The target was an acyl carrier protein from Acidobacteriota.

Target sequence: METIQQLETIQQHCIKLIATAKKVPPETLSPASTFDEVGLDSLDKVTLAFDVEEAYDIAIPESALATIDNIGAMAAAIQQAVAAKPVTPDSQTSTA

Starting antibody Fv, numbered sequentially along each chain: VH: EVQLQQSGPELVKPGASVKMSCKASGYTITDYYMHWNKQSHGKSLEWIGYIDPGSGDTGYNHKFKGKATLTVDKSSSTAYMDVRTLTSEDSAVYYCGRSFFGIINYWGQGTTLTVSS VL: DVLMTQTPLSLPVSLGDQASISCRSSQTILDSDGYDNLEWYLQKPGQSPKLLIYKASNRFSGVPDRFSGSGSGTDFTLKISRVEAEDLGVYYCFQSMGDQGTFGGGTKLEIK

Computed backbone of the complex, before any changes:
């Protein structure tokens, strides 16, 4: 299991989503980029959450999203939510 | 996947009460507000209210305050709506909906209530 | 309470036409954070409503790009650039400013 490779893949996906949303080159962004630096407001974060929830089939609670302030933290939250998913969705507890 | 499974159709007499359910799966029910909406046959949707399942706090449309009561059973991941003192005007399909940032992005399949003498 | 006036009530179109649906609020629904608290839903025959547009202009995940929302304050528009058969149904706007939610009266999109 390649947890570091998975995280890096998720980071690059978040960078692409944000670069598309803010119409900037993806190479200007990194996991350390803060949402304030890239101009993401609260609504942009909600839009990003909807996109990643669909892509990864996860749920990110509103309270968790409120504490995420950079691309790396978003990717880490996604990775944690993916790792917590049940193997058989109809018999397991889902994660936020 | 997120799913909201509502209880089956109800046929009740005027003056009675009914309690319908909305079972949440695919997420933790206490992480999101639950809304309830009414749609009378051939009519627009009406918003009934919301519940914060974590705290039990509710907000109601003025038209439904005292008429509808929203509750949650966290242990069964189920939201409930009790509609009291039924009249024919309460005949409708009732929907639960999960919201995020005030946005209702998942809806249940609806519960049909028929109030008939 | 905020009244939502939705026009037209019925919108007959041919497939491939552009469709435009208006929603007007009796008072501003632009909040102090700068967001218009308006959603658009589609209810297809026999189905639950589904979210199309949130906060006036943002397409929900999986919604085709032929749908667009615009407007601010009190005047809002939903446009469908090329109507397809799966777009048929009733469209509702919804406002959630403050502590009272209000749906518009609905617009039935139908093939003429």
């Amino acid at each position: 299991m390649e947890t570091i490779q998975q995280l890096e893949t998720i980071q690059q996906h978040c960078i692409k989503l944000i670069a598309t949303a803010k119409k900037v080159p993806p190479e200007t962004l990194s996991p350390a980029s803060t949402f304030d630096e890239v101009g993401l407001d609260s609504l942009d974060k909600v839009t990003l959450a909807f996109d990643v929830e669909e892509a990864y089939d996860i749920a990110i609670p509103e309270s968790a999203l409120a504490t995420i302030d950079n691309i790396g933290a978003m990717a880490a939250a996604i990775q944690q939510a993916v790792a917590a998913k049940p193997v058989t969705p109809d018999s397991q507890t889902s994660t936020a | 996947e997120v799913q909201l499974q509502q209880s089956g159709p109800e046929l009740v007499k005027p003056g009675a009460s009914v309690k319908m359910s909305c079972k949440a799966s695919g997420y933790t029910i206490t992480d999101y507000y639950m809304h309830w909406n009414k749609q009378s046959h051939g009519k627009s949707l009406e918003w009934i209210g919301y519940i914060d399942p974590g705290s039990g706090d509710t907000g109601y449309n003025h038209k439904f305050k005292g008429k509808a009561t929203l509750t949650v059973d966290k242990s069964s991941s189920t939201a409930y709506m009790d509609v009291r003192t039924l009249t024919s005007e309460d005949s409708a399909v009732y929907y639960c909906g999960r919201s995020f940032f005030g946005i209702i992005n998942y809806w249940g399949q609806g519960t049909t209530l028929t109030v008939s003498s | 309470d905020v009244l939502m006036t939705q026009t037209p009530l019925s919108l007959p179109v041919s497939l491939g036409d552009q469709a435009s649906i208006s929603c007007r609020s009796s008072q501003t629904i632009l909040d102090s954070d700068g967001y218009d608290n308006l959603e658009w839903y589609l209810q297809k025959p026999g189905q639950s409503p589904k979210l199309l547009i949130y906060k006036a202009s943002n397409r929900f995940s999986g919604v085709p790009d032929r749908f667009s929302g615009s407007g601010s304050g009190t005047d809002f528009t939903l446009k469908i650039s090329r109507v397809e058969a799966e777009d048929l149904g009733v469209y509702y706007c919804f406002q959630s400013m403050g502590d009272q939610g209000t749906f518009g009266g609905g617009t039935k999109l139908e093939i003429k």

All structures and outcomes described here were computed rather than measured, and real binding may differ.

## Round 1: light D33E

For light D33E, the model expected binding to rise. Neither the aspartate nor the longer glutamate at this CDR-L1 position held a steady contact with the target, and elsewhere light S61 lost its hydrogen bond to target E54. The contacts therefore did not explain the gain. The variant became the template, the design on which further mutations were made.

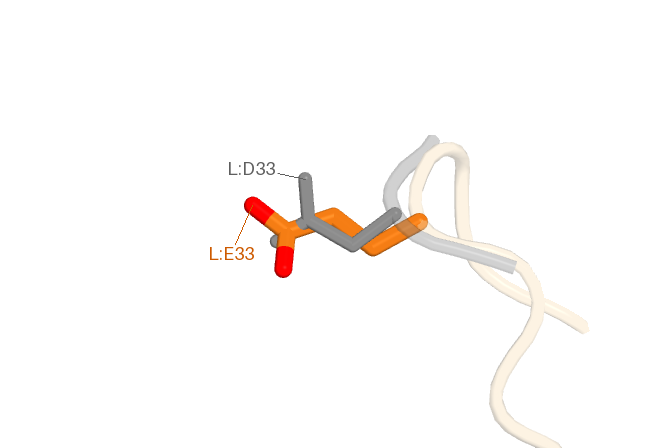
Light D33E, with the old side chain in gray and the new in orange; target residues, otherwise blue, are too distant to appear. These views use one predicted model apiece and draw its polar contacts as dashes; the text counts only contacts that most of the models share.

## Round 2: heavy F101E

Once heavy F101E was made, the predicted interaction was undermined. In CDR-H3, the phenylalanine had rested against target S42, L43 and V46, with a hydrogen bond from its backbone to target E62. Glutamate still reached V46, but lost that bond and brought its negative charge against E62. Repulsion and the loss of nonpolar surface probably both contributed, and the mutation was discarded.

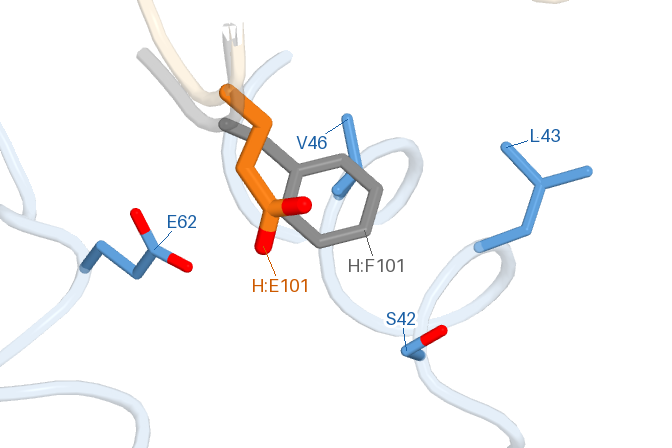
Heavy F101E beside target S42, L43, V46 and E62.

## Round 3: light M97K and Q100P

The computed verdict on light M97K with light Q100P was roughly neutral for binding. Neither CDR-L3 position made a lasting contact with the target before or after mutation, which was consistent with the result. The template was unchanged.

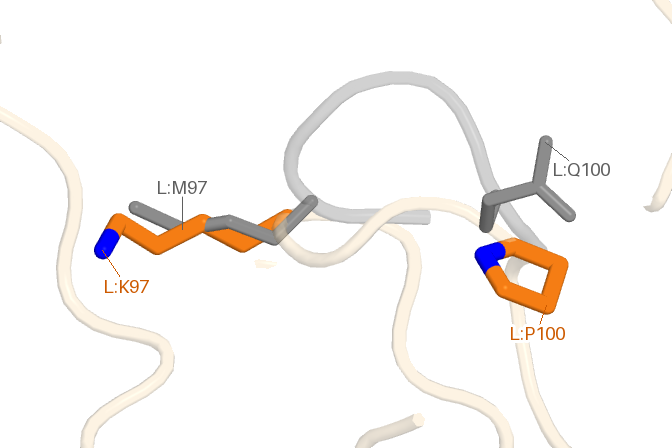
Light M97K and Q100P, with no target residue near enough to show.

## Round 4: light Y54R

The light Y54R variant was predicted to engage the target far less strongly than the template did. This framework tyrosine had lain against target L43 and F50 while hydrogen bonding to T47. The variant could not be placed reliably on the target and was dropped. A flexible, charged arginine was presumably a poor substitute for a ring on this largely nonpolar helical surface.

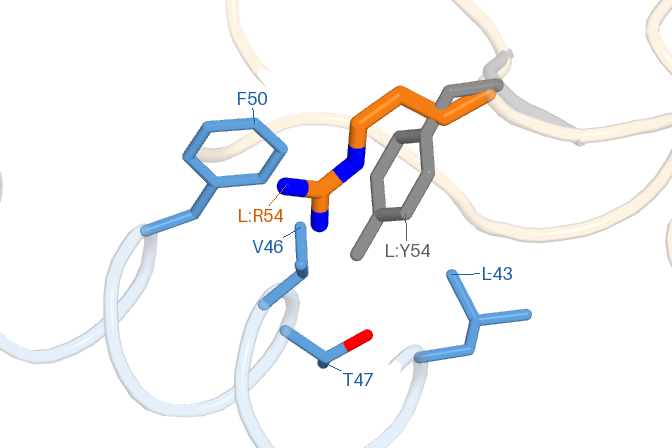
Light Y54R, superimposed on the template's pose, with target L43, V46, T47 and F50.

## Round 5: heavy F101L

With heavy F101L, modelled binding became much worse. No dependable binding geometry emerged to compare with the phenylalanine's contacts at target S42, L43, V46 and E62. Since leucine is also hydrophobic, the result suggested that the size or flat shape of the ring mattered. The template kept its phenylalanine.

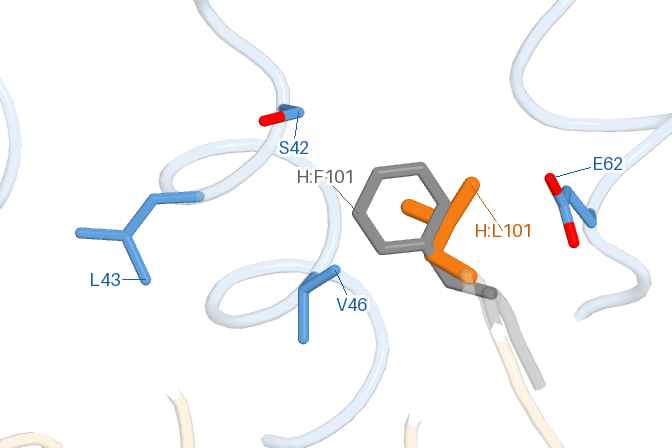
Heavy F101L with target S42, L43, V46 and E62.

## Round 6: light S61D

The model expected light S61D to lower binding. This CDR-L2 serine had hydrogen bonded to target D51 and the backbone of F50, and had leaned on E54. Aspartate contacted F50 and E54 and bonded to the backbone of D51, but it placed a carboxylate near both acidic side chains, a likely source of repulsion. Heavy Y32 and F100 also lost contact with target P61. The mutation was not retained.

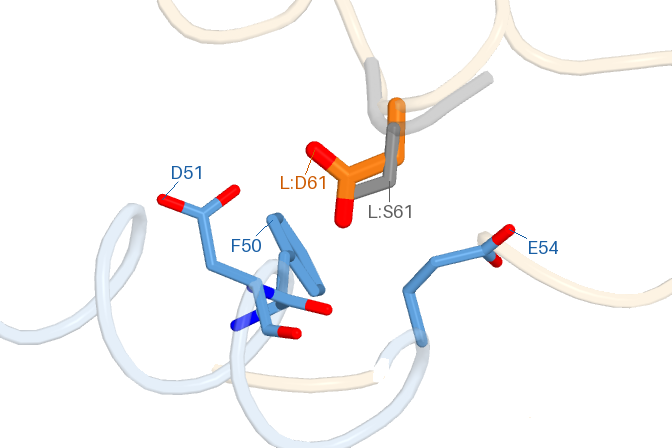
Light S61D near target F50, D51 and E54.

## Round 7: heavy Y32H and light Q100P

Once heavy Y32H and light Q100P were introduced, the predicted interaction was strengthened. In CDR-H1, histidine preserved the tyrosine's hydrogen bond to the backbone of target I60 and its contact with P61, while light P100, like the glutamine before it, had no steady target partner. Elsewhere, heavy F101 exchanged packing against target S42 and L43 for E62 and L65, and light Y35 gained a hydrogen bond to target D41.

This rearrangement may have improved the fit, but neither mutation was tested alone, so neither could take the credit. Both joined light D33E in the template.

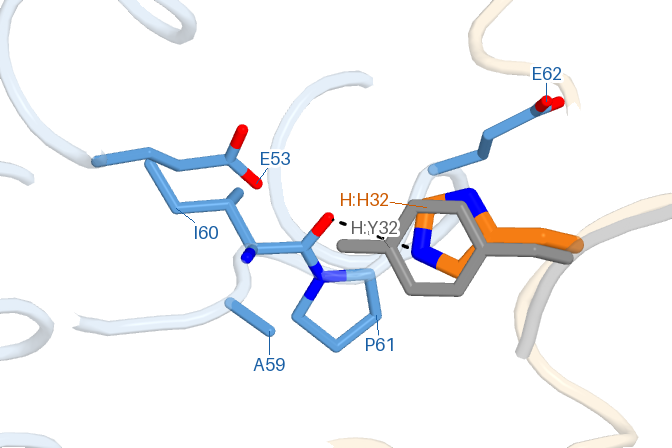
Heavy Y32H with target E53, A59, I60, P61 and E62.

## Round 8: heavy D31S and light S61N

Heavy D31S with light S61N was computed to be destabilizing for binding. Heavy S31, in CDR-H1, touched target P61 as the aspartate had. Light N61 kept the serine's bond to the backbone of target F50, adding packing against that residue and a hydrogen bond to E54. Heavy H32, however, lost contact with target P61. These mixed changes gave no clear explanation, and the pair was set aside.

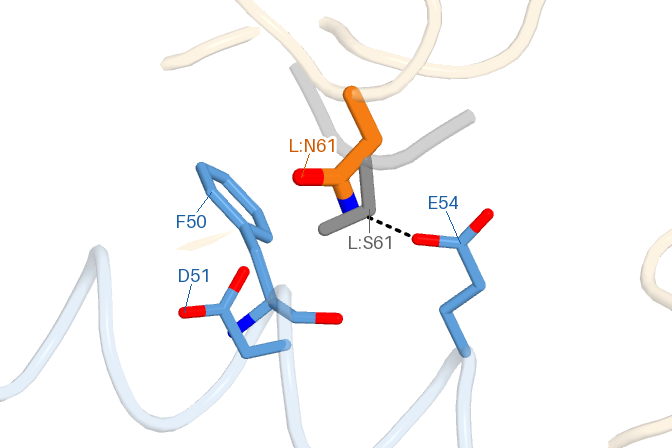
Light S61N beside target F50, D51 and E54.

## Round 9: heavy F101Y and light S61G

The variant carrying heavy F101Y and light S61G was predicted to engage the target about as strongly as the template did. Tyrosine retained the phenylalanine's contacts with target V46, E62 and L65 and added a hydrogen bond to the E62 backbone. Glycine gave up the serine's bond to target F50 and only grazed E54. A gain may have offset a loss, or both mutations may have been neutral. Neither was carried forward.

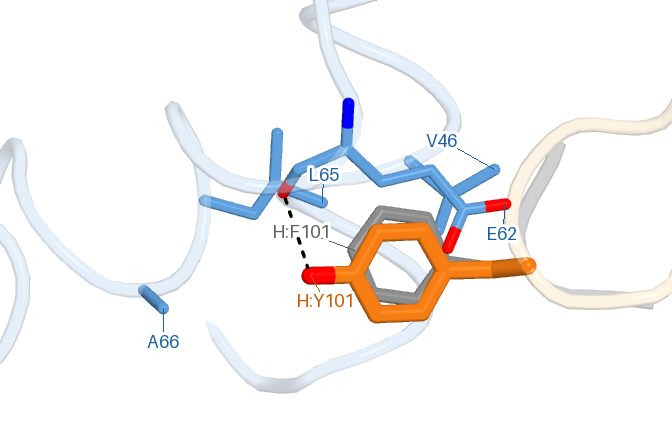
Heavy F101Y with target V46, E62, L65 and A66.

## Round 10: heavy F100L

In the case of heavy F100L, predicted binding worsened sharply. This CDR-H3 phenylalanine had nestled among target V46, A49, F50, E62 and L65, whereas leucine reached only F50 and E62. The smaller side chain apparently could not span the hydrophobic patch. New contacts elsewhere, including a salt bridge from heavy R98 to target E53, did not compensate, and the template stood.

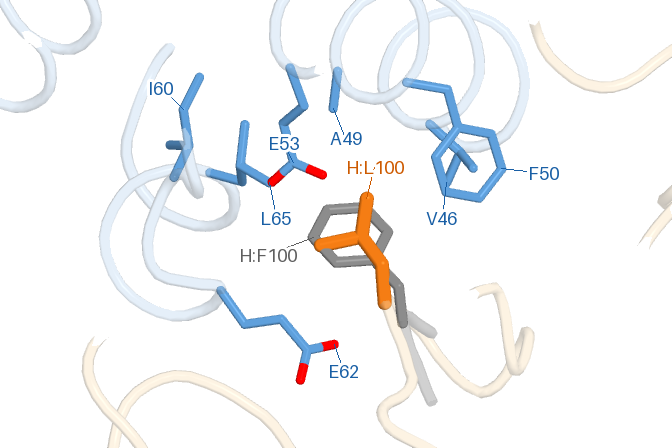
Heavy F100L among target residues including V46, A49, F50, E62 and L65.

## Round 11: heavy I103Y and light Y35M

For heavy I103Y with light Y35M, the model expected binding to fall steeply. Heavy I103, in CDR-H3, had pressed against target F50, while light Y35, in CDR-L1, had contacted target L43 and hydrogen bonded to D41. The variant's placement was too uncertain to assign contacts. Tyrosine may have crowded F50, and methionine lacked the hydroxyl to bond with D41, but the effects could not be separated. Both mutations were rejected.

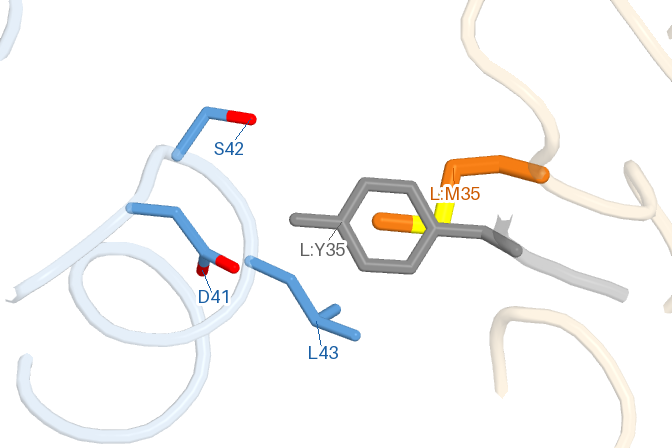
Light Y35M near target D41, S42 and L43.

## Round 12: heavy R98I and N105G

After heavy R98I and heavy N105G were made, the modelled interaction was severely undermined. Both CDR-H3 residues had been at the margin of the interface, the arginine brushing target E53 and A59 and the asparagine F50 and E53. The variant yielded no reliable complex and was dropped. Such slight contacts hardly explained the loss, though either residue might have supported the loop's shape, and arginine might have complemented the acidic surface.

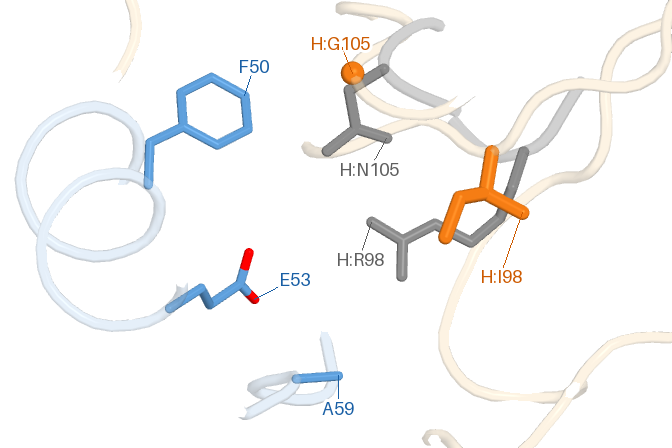
Heavy R98I and N105G with target F50, E53 and A59.

## Round 13: heavy D31N and light N58D

The model judged heavy D31N with light N58D strongly destabilizing for binding. Heavy N31 maintained the contact with target P61, although heavy H32 lost its own. In CDR-L2, light N58 had skimmed target L43 and T47, and aspartate skimmed only L43. These small differences did not account for so large an effect. The template remained as it was.

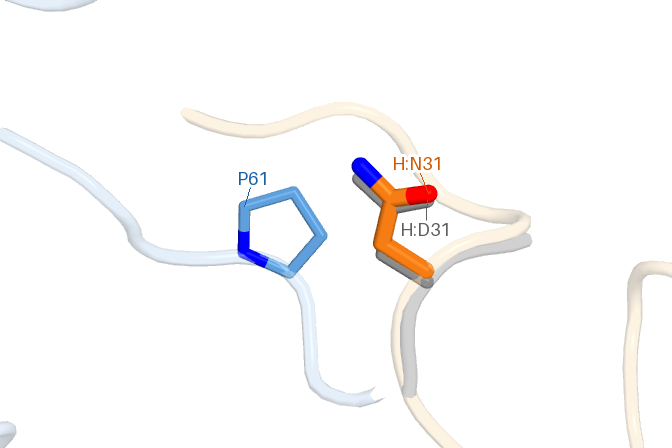
Heavy D31N beside target P61.

## Round 14: light F60R

The light F60R variant was expected to engage the target less strongly than the template did. The CDR-L2 phenylalanine had packed against target F50, whereas arginine made only a glancing contact with E54. The lost aromatic contact probably outweighed a new salt bridge between heavy R98 and target E53, and the mutation was not kept.

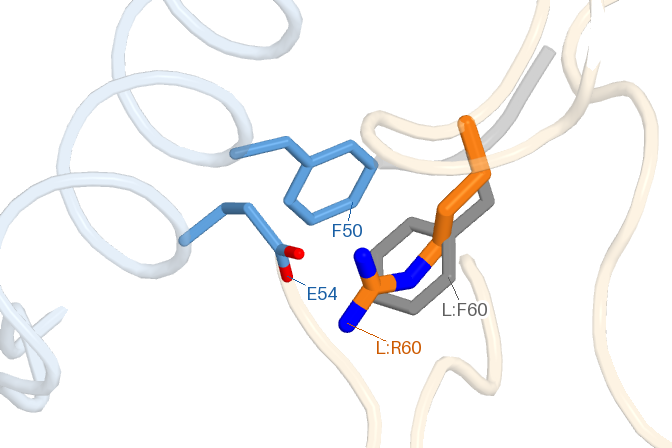
Light F60R with target F50 and E54.

## Round 15: light Y54W

As for light Y54W, predicted binding became far worse. Tryptophan kept the framework tyrosine's packing against target L43, T47 and F50 and also reached V46, but the hydrogen bond to T47 disappeared. Together with light Y54R, this suggested that the site depended on tyrosine's particular combination of ring size and hydroxyl. The template was retained.

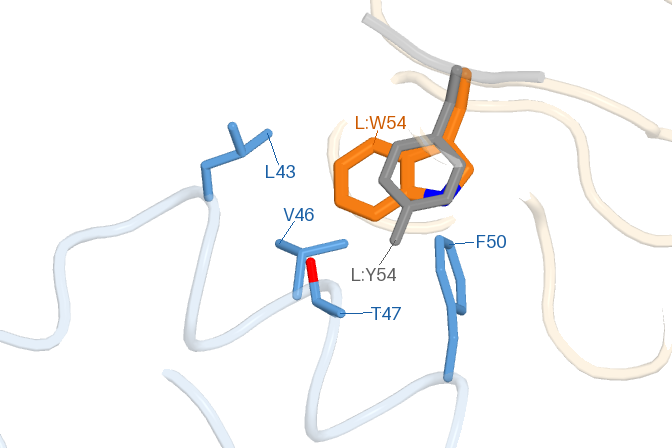
Light Y54W against target L43, V46, T47 and F50.

## What the predictions favored

The best design was the template from round 7, carrying heavy Y32H, light D33E and light Q100P. It was predicted to bind far better than the starting antibody, with moderate confidence in the modelled interface.

Final sequence: VH: EVQLQQSGPELVKPGASVKMSCKASGYTITDHYMHWNKQSHGKSLEWIGYIDPGSGDTGYNHKFKGKATLTVDKSSSTAYMDVRTLTSEDSAVYYCGRSFFGIINYWGQGTTLTVSS VL: DVLMTQTPLSLPVSLGDQASISCRSSQTILDSEGYDNLEWYLQKPGQSPKLLIYKASNRFSGVPDRFSGSGSGTDFTLKISRVEAEDLGVYYCFQSMGDPGTFGGGTKLEIK

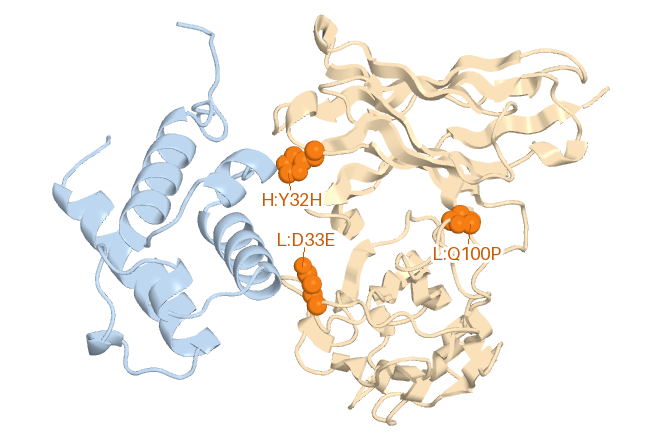
The final complex, with the target in pale blue, the binder in pale orange, and the side chains of heavy Y32H, light D33E and light Q100P as orange spheres.

The predictions favored a largely aromatic surface covering the target's helical patch of L43, V46, A49, F50 and L65. At its center were phenylalanine at heavy 100 and an aromatic ring at heavy 101, where tyrosine appeared tolerable in a paired mutation. Nonpolar heavy I103 and light F60 both met target F50, and light Y54 combined packing with a hydrogen bond to target T47.

Around this core, the preferred side chains were hydrogen bonding ones: light Y35 for target D41, heavy H32 for the backbone of target I60, and the small, uncharged light S61 for the backbone of target F50. Both predicted gains came from mutations outside the core that left its residues in place.

The model disfavored replacing the central rings with leucine or charged residues, enlarging light Y54 to tryptophan, and placing acidic side chains beside target D51, E54 or E62. The paired losses also argued for caution at heavy D31, R98 and N105 and light N58, although no single position could be blamed. Extra contacts were not enough on their own, since the salt bridge from heavy R98 to target E53 appeared repeatedly in variants predicted to bind less well.